# Redesigning a nanobody against a Phenylobacterium MmcQ/YjbR protein

The target was a Phenylobacterium protein of the MmcQ/YjbR family of DNA-binding proteins. Its site combined a stretch of beta strands with the neighbouring loops and helices.

Target sequence: MVTPDNLRHLALLLPETQEGDDHGKPAFLVGKKIFCTLSEEAAVVRLAAEDQHNLLEDGVIEAIPGYWGRKGWTRVHLPAADEARVKTLPRLAWDGVAPKRIPRP

Starting nanobody sequence: QWQLVESGGGLVQAGGSLRLSCTASGFTVSRYLTGWYRQTAGNEREWVAFISPGGRTRYADSVKGRFTISRDNAKNTVYLQMNSLKPEDTAVYYCATIVPRGFYEYYYWGQGTPVTVSS

The two are predicted to dock like this:
Amino acid sequence: MVTPDNLRHLALLLPETQEGDDHGKPAFLVGKKIFCTLSEEAAVVRLAAEDQHNLLEDGVIEAIPGYWGRKGWTRVHLPAADEARVKTLPRLAWDGVAPKRIPRP
Amino acid sequence: QWQLVESGGGLVQAGGSLRLSCTASGFTVSRYLTGWYRQTAGNEREWVAFISPGGRTRYADSVKGRFTISRDNAKNTVYLQMNSLKPEDTAVYYCATIVPRGFYEYYYWGQGTPVTVSS
């Protein structure tokens, strides 16, 4: 199982990423935009539409209902999700919000 | 009123088998991620297994190859078949259903069913 601490580590390796707080949950930002938040057994990431569509899995990886889901916000239940897939999420989310001036690794 | 009720726990010798049941009422269990946690005295609850709405299963490393989670939709019930039991499998086993609430997850818990594995 990929843990929230594992995802925190992966997110903080991304260029110019800062850790903050969003309503009591660890949040990760680049260019003052949140791309990932963590809770005890879940992550919420903002994904590009294609990535979100390709990753959906009922009960495990689901778009947030309504407006936020249409903007790419996606909830992941970490114990049930494929580990290799989950480890790619911080970079995918970062890519979608990082200012263009930051070189992509 | 949403409820989960576990049954099937008990005392069993090491190497033996037990089948736990978790019956849902008030909702359709197959619409949500449902699974099993366990807790020993003095420790946090530990994830054991999940089954997704689509029927995909996942297991903690400590139980892979010995435990099997399954679901019977007609009975609105999730099962945990526990084989090759070891003393370290001794715990209270809890059924949990994970329900998304916007940006958060809400857990519905059963009351727990105790399992004791003796040598």

Numbering runs sequentially along each chain and follows no antibody scheme. Every structure and outcome here reflects a computed view of the interface, and nothing was measured at the bench.

In the starting model, binder L33, F50, I98 and E105 gathered around target H77. CDR2 lay along the target's E57–G59 loop and reached A80 and A81, while CDR3 extended toward W68, W73 and K25. From the binder's framework, Y37 hydrogen-bonded to target E41, and W47 rested on target M1 and P79. Each step was made on the current lead, the best design up to that point.

1. Versus the starting design, F103I was predicted to bind worse. The CDR3 phenylalanine had nestled among target V44, I64, W68 and W73. Isoleucine kept the tryptophans but left V44 and I64, instead touching T37 and making a backbone hydrogen bond to it. The nanobody shifted, giving W47 and R56 new contacts while pulling L33 off target H77 and A80 and breaking Y37's hydrogen bond to target E41. A smaller, branched side chain probably filled this hydrophobic patch poorly, and F103 stayed.

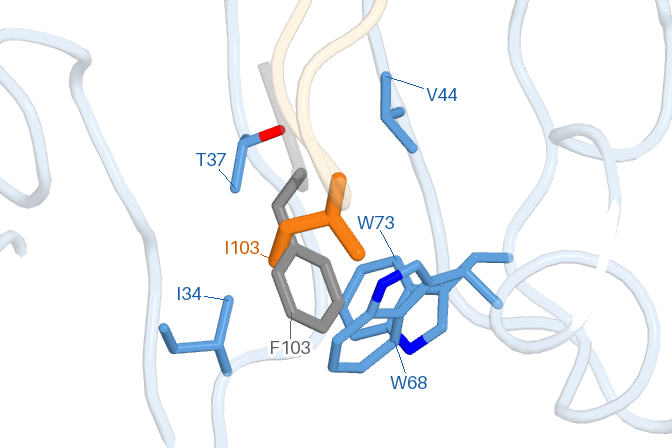
F103I with the old binder laid onto the new pose, showing the old side chain in gray, the new one in orange, and target I34, T37, V44, W68 and W73 in blue. In every panel, a dashed line is a polar contact in that particular model; the text follows the consensus of the predictions, so the two can differ.

2. Within the binder, the S52T change increased predicted affinity for the target. This CDR2 serine had only grazed target E57, D58 and V60, whereas threonine settled against V60. The added methyl group likely supplied nonpolar contact that serine could not. This design became the current lead.

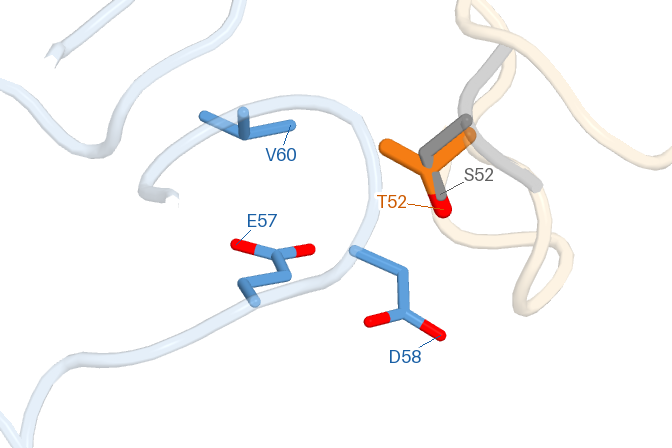
S52T beside target E57, D58 and V60.

3. The F50R/P53L variant showed sharply reduced binding in the prediction. In CDR2, F50 had covered target H77, P79 and A80, and P53 had leaned on D58 and G59. The variant could not be placed reliably, so there were no new contacts to read. A charge on a largely nonpolar surface and the loss of a rigid proline were both plausible causes, but their effects could not be separated. Neither change was kept.

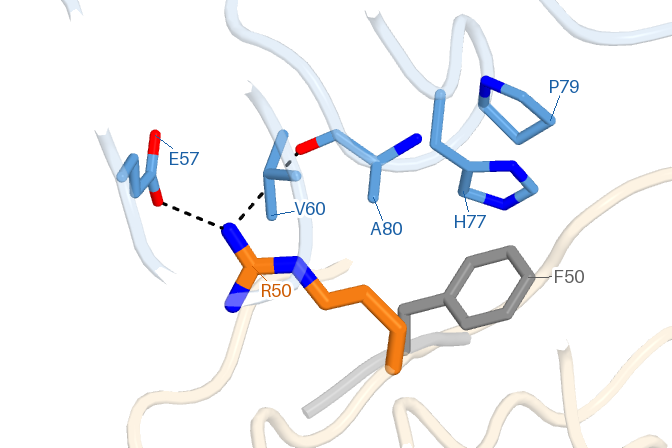
F50R with target E57, V60, H77, P79 and A80.

4. With R56T in place, the design was expected to fall behind the current lead. There, the CDR2 arginine lay against target E57, formed a salt bridge with it and hydrogen-bonded to the A80 backbone. Threonine scarcely reached E57, and binder R58 also lost its hold on target A81. The short, neutral side chain apparently could not span these parts of the site, so R56 remained.

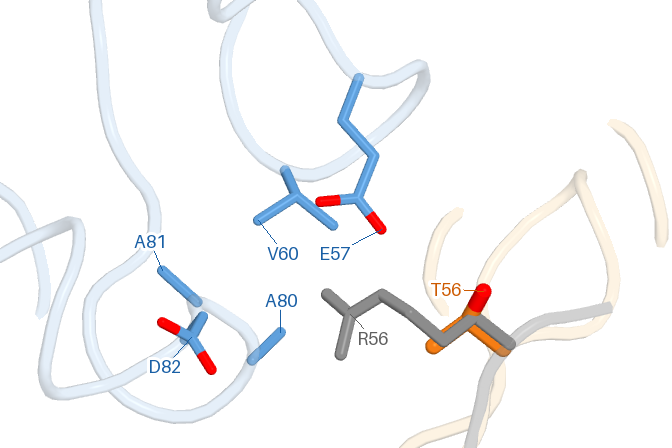
R56T with target E57, V60, A80, A81 and D82.

5. Following P100G/Y107T, the complex showed improved predicted binding. In CDR3, P100 had pressed against target R75, while Y107 hydrogen-bonded to E41 and touched H77. Glycine only brushed R75, threonine found no stable partner, and binder E105 stopped packing against R75. These losses did not explain the gain. The loop may have sat with less strain, but neither change could be credited alone. Both were carried forward.

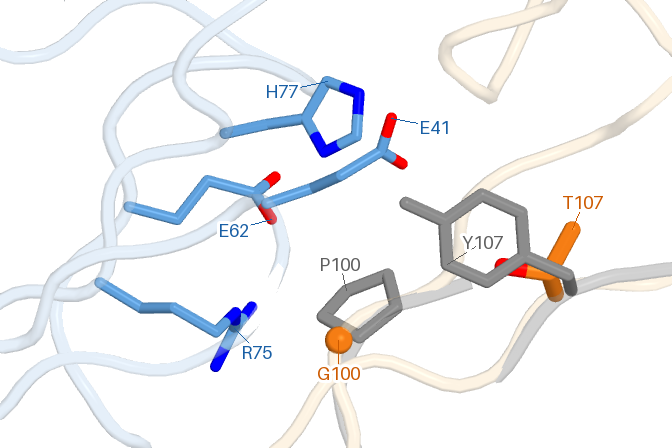
P100G/Y107T with target E41, E62, R75 and H77.

6. Against the current lead, P53G was predicted to bind far worse. The proline ring had rested on target D58 and G59. Glycine made no lasting contact, and binder R56 lost its hydrogen bond to the target A80 backbone. Proline probably provided both a packing surface and the stiffness to hold CDR2 in position, and it was retained.

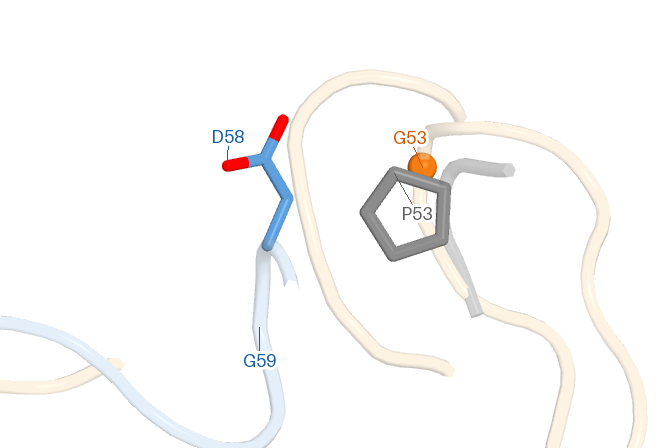
P53G beside target D58 and G59.

7. The T52V change left the binder's computed affinity about the same. Valine met target V60 just as threonine had. The two have nearly the same shape, but valine has no hydroxyl, which suggested that the gain in step 2 came from small, branched bulk. The current lead kept T52.

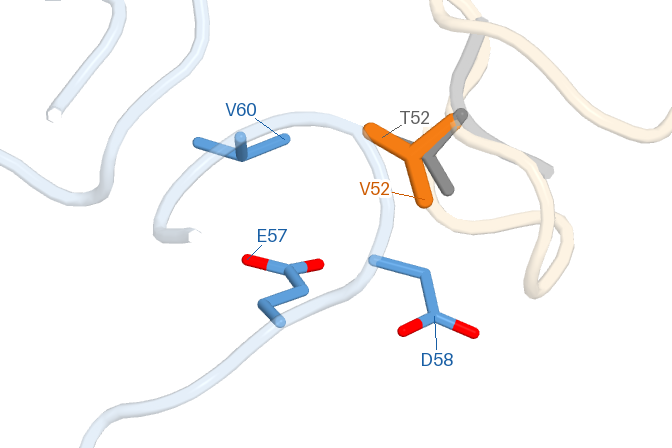
T52V beside target E57, D58 and V60.

8. The R58N variant showed essentially unchanged binding in the model. In the current lead, this CDR2 arginine hydrogen-bonded to the backbone of target P79 and A81, lay across A80 and A81, and formed a salt bridge with E83. Asparagine preserved only the bond to P79. The arginine's other interactions seemed to bring little net benefit, perhaps because ordering and desolvating a long, charged side chain is costly. The change was not adopted.

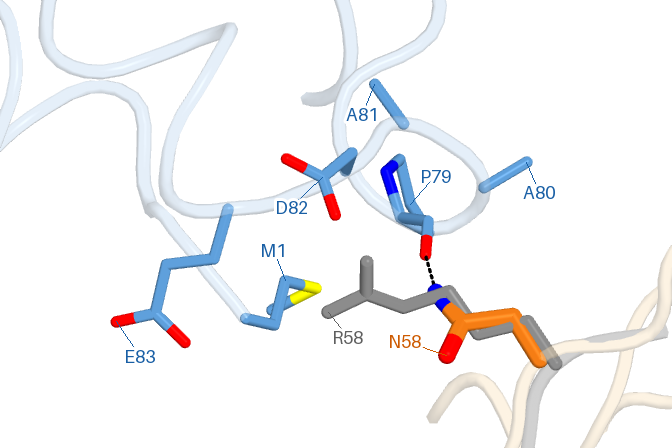
R58N with target M1 and the P79–E83 segment.

9. With G100E, the design was expected to be a far weaker binder than the current lead. The CDR3 glycine had only skimmed target R75. Although a glutamate near an arginine might suggest a salt bridge, the variant yielded no dependable binding arrangement. The loop may have lacked room for that side chain or been unable to accommodate its charge. G100 stayed.

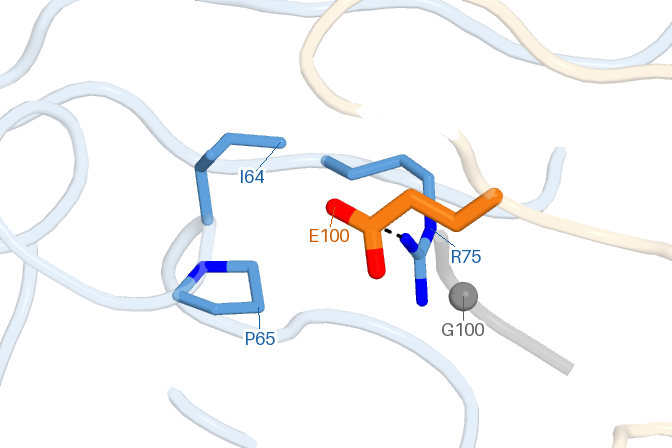
G100E with target I64, P65 and R75.

10. Following R58V, the modelled complex showed improved binding. Valine gave up the arginine's backbone hydrogen bonds and its salt bridge to target E83, and simply sat against A80. Since asparagine had merely matched arginine, the likely advantage was a compact nonpolar contact with little desolvation cost. V58 entered the current lead.

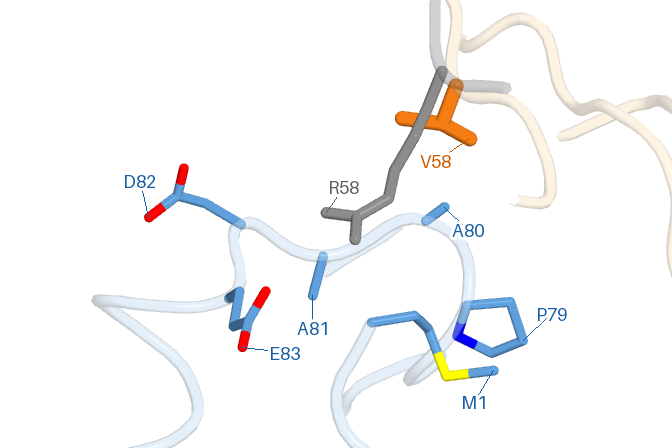
R58V with target M1 and the P79–E83 segment.

11. Compared with the current lead, E105D was predicted to bind worse. The CDR3 glutamate had lain against target A42 and H77 and hydrogen-bonded to the histidine. Aspartate, one methylene shorter, exchanged those contacts for a salt bridge with R75. Reaching H77 appeared to matter more than pairing the charge, and E105 was kept.

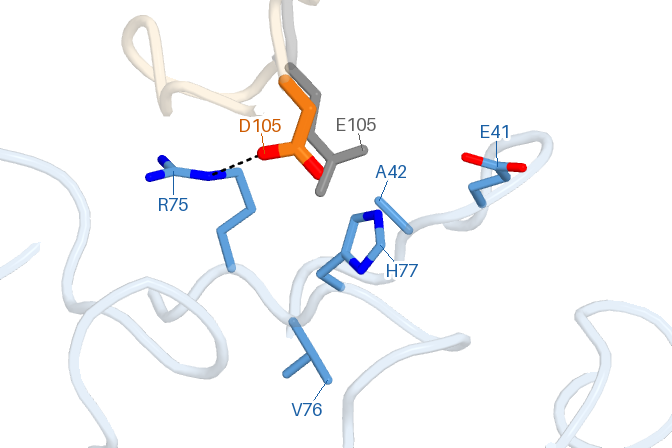
E105D with target E41, A42, R75, V76 and H77.

12. Together, the L33V/T52N changes greatly decreased the binder's predicted affinity. In CDR1, L33 had spanned target G59, H77 and A80, but valine reached only G59, and binder F50 also came away from H77. In CDR2, N52 maintained the contact with target V60 and added a hydrogen bond to E57. The lost packing pointed toward the shortened residue 33, although this step did not isolate it. Both changes were dropped.

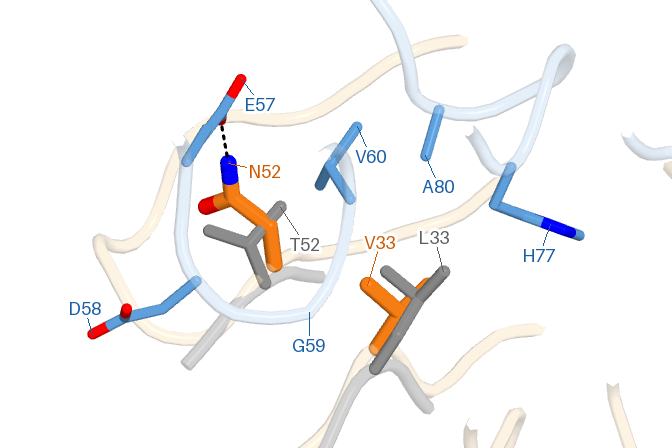
L33V/T52N with target E57, D58, G59, V60, H77 and A80.

13. The Y104F variant showed about the same computed binding. Either ring at this CDR3 position lay against target K25, so the tyrosine hydroxyl seemed dispensable. The current lead retained Y104.

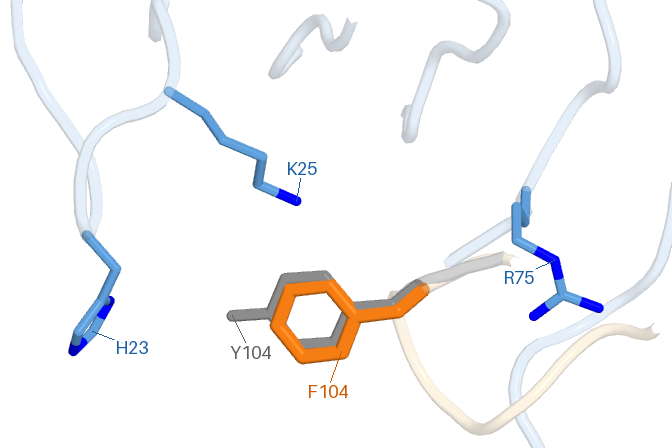
Y104F with target H23, K25 and R75.

14. With R101Q, the design was expected to roughly match the current lead. Arginine and glutamine alike made only glancing contact with target R75. This CDR3 side chain was probably too peripheral for its charge to matter, and R101 was left in place.

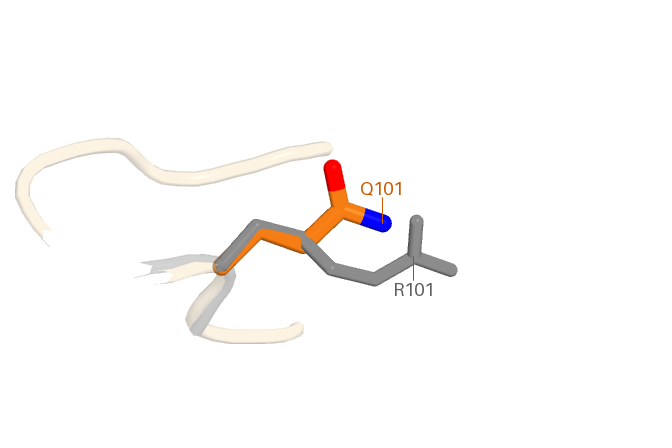
R101Q, with no target residue near enough to be drawn.

15. Following Y104D, the complex showed little difference in predicted binding. The ring's packing against target K25 gave way to a salt bridge with the same lysine. The backbone of binder F103 also gained a hydrogen bond to K25, and binder E105 came against target R75. The new interactions apparently made up for the missing ring without surpassing it, so Y104 stayed.

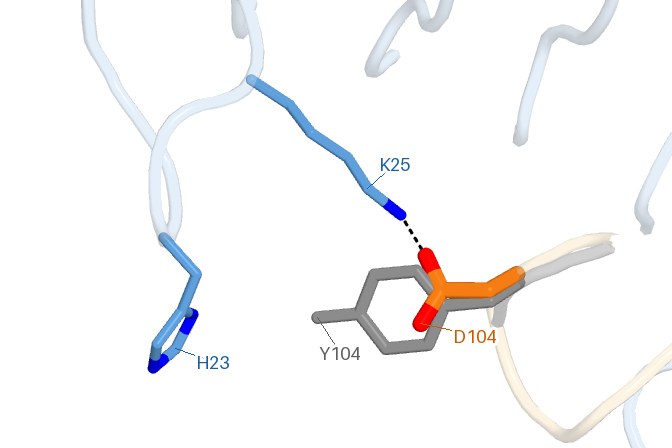
Y104D beside target H23 and K25.

16. Versus the current lead, R56K was modelled as binding worse. Lysine reproduced both the salt bridge to target E57 and the hydrogen bond to the A80 backbone, so the contacts did not account for the decline. Arginine's broad guanidinium group may have bridged them with better geometry. R56 was retained.

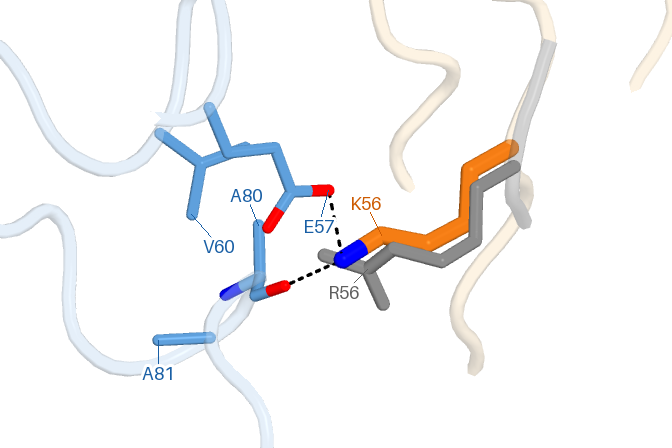
R56K with target E57, V60, A80 and A81.

17. Within CDR3, the T107D change decreased the binder's expected affinity. Neither residue held a persistent contact with the target, leaving no direct explanation. Repulsion was one possibility, since the original tyrosine here had reached the acidic target residue E41. T107 remained.

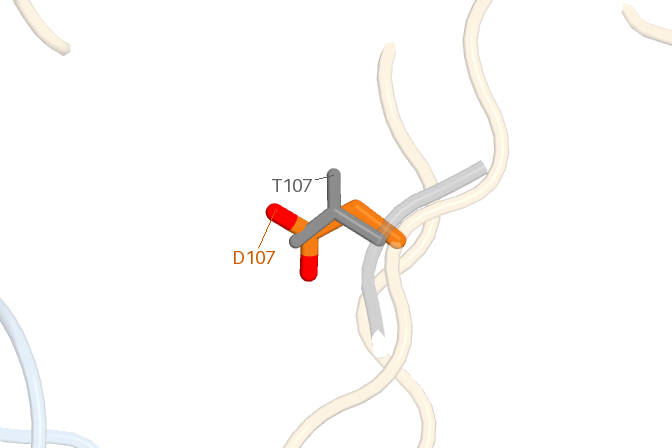
T107D, with no target residue close enough to be drawn.

18. The L33F variant showed greatly reduced binding in the prediction. Phenylalanine still touched target H77 and A80 but lost G59, and binder F50 again parted from H77. Taken with the valine-containing variant of step 12, this suggested a closely fitted space that suited leucine's size and shape. L33 was kept.

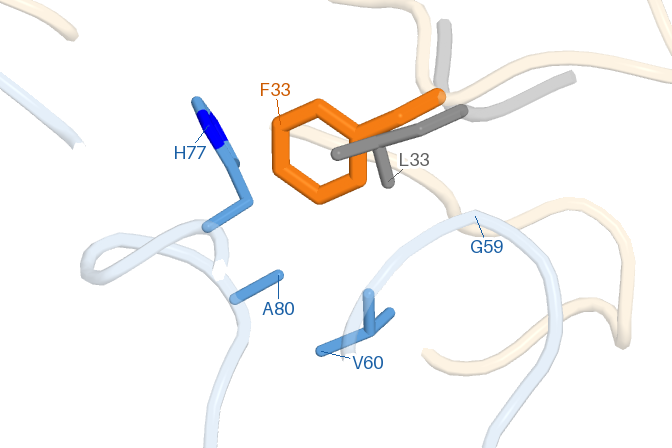
L33F with target G59, V60, H77 and A80.

19. With F103L, the current lead was expected to remain the better binder. Where phenylalanine had engaged target V44, I64, W68 and W73, leucine met only I64. As with isoleucine, hydrophobicity alone seemed insufficient without the ring's reach and flat surface. The change was discarded.

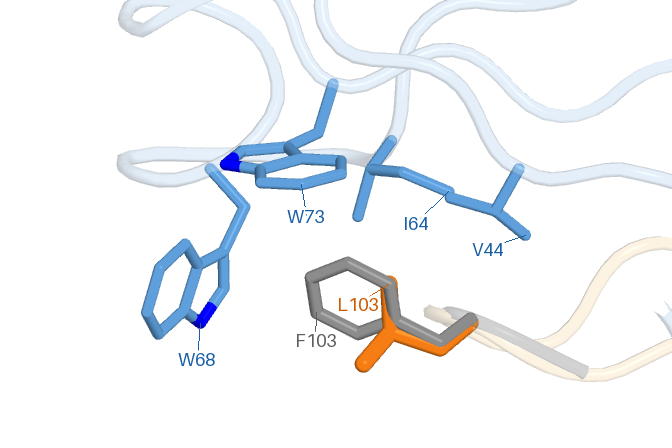
F103L among target V44, I64, W68 and W73.

The best design overall emerged at step 10 and carried S52T/R58V/P100G/Y107T. It was predicted to bind far better than the starting nanobody, and its interface was modelled with confidence.

Final sequence: QWQLVESGGGLVQAGGSLRLSCTASGFTVSRYLTGWYRQTAGNEREWVAFITPGGRTVYADSVKGRFTISRDNAKNTVYLQMNSLKPEDTAVYYCATIVGRGFYEYTYWGQGTPVTVSS

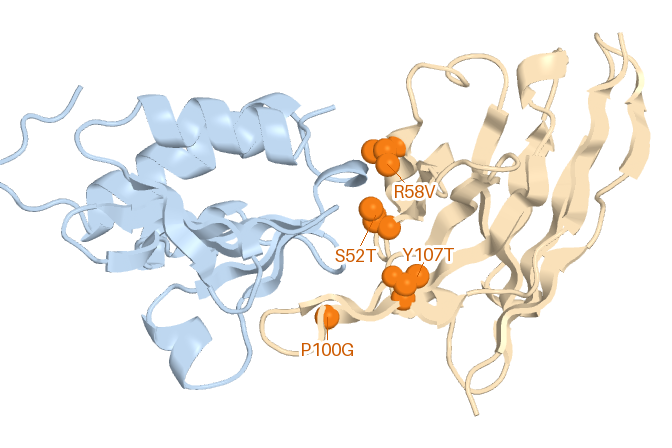
The whole final complex, with the target in pale blue, the binder in pale orange and the side chains that differ from the start as orange spheres.

Overall, the predictions favored closely fitted packing in two areas. Around target H77, P79 and A80, the best design used binder L33 and F50, with a glutamate at 105 long enough to hydrogen-bond to H77. At the target's V44/I64/W68/W73 patch, the preference was for the aromatic ring of binder F103. Along CDR2, the models favored threonine or valine at 52 against target V60, proline at 53 against D58 and G59, arginine at 56 between E57 and the A80 backbone, and valine at 58 against A80. In CDR3, G100 and T107 were favored as a pair, while 101 tolerated glutamine and 104 could meet target K25 with either a ring or an acid. Binder Y37, W47 and I98 also lined the interface but were never varied.

The predictions argued against a bulky ring at binder position 33, glycine at 53, threonine or lysine at 56, aliphatic replacements at 103, a shorter acid at 105, and added negative charge at 100 or 107. They generally rewarded a side chain's fit more than an extra hydrogen bond or salt bridge.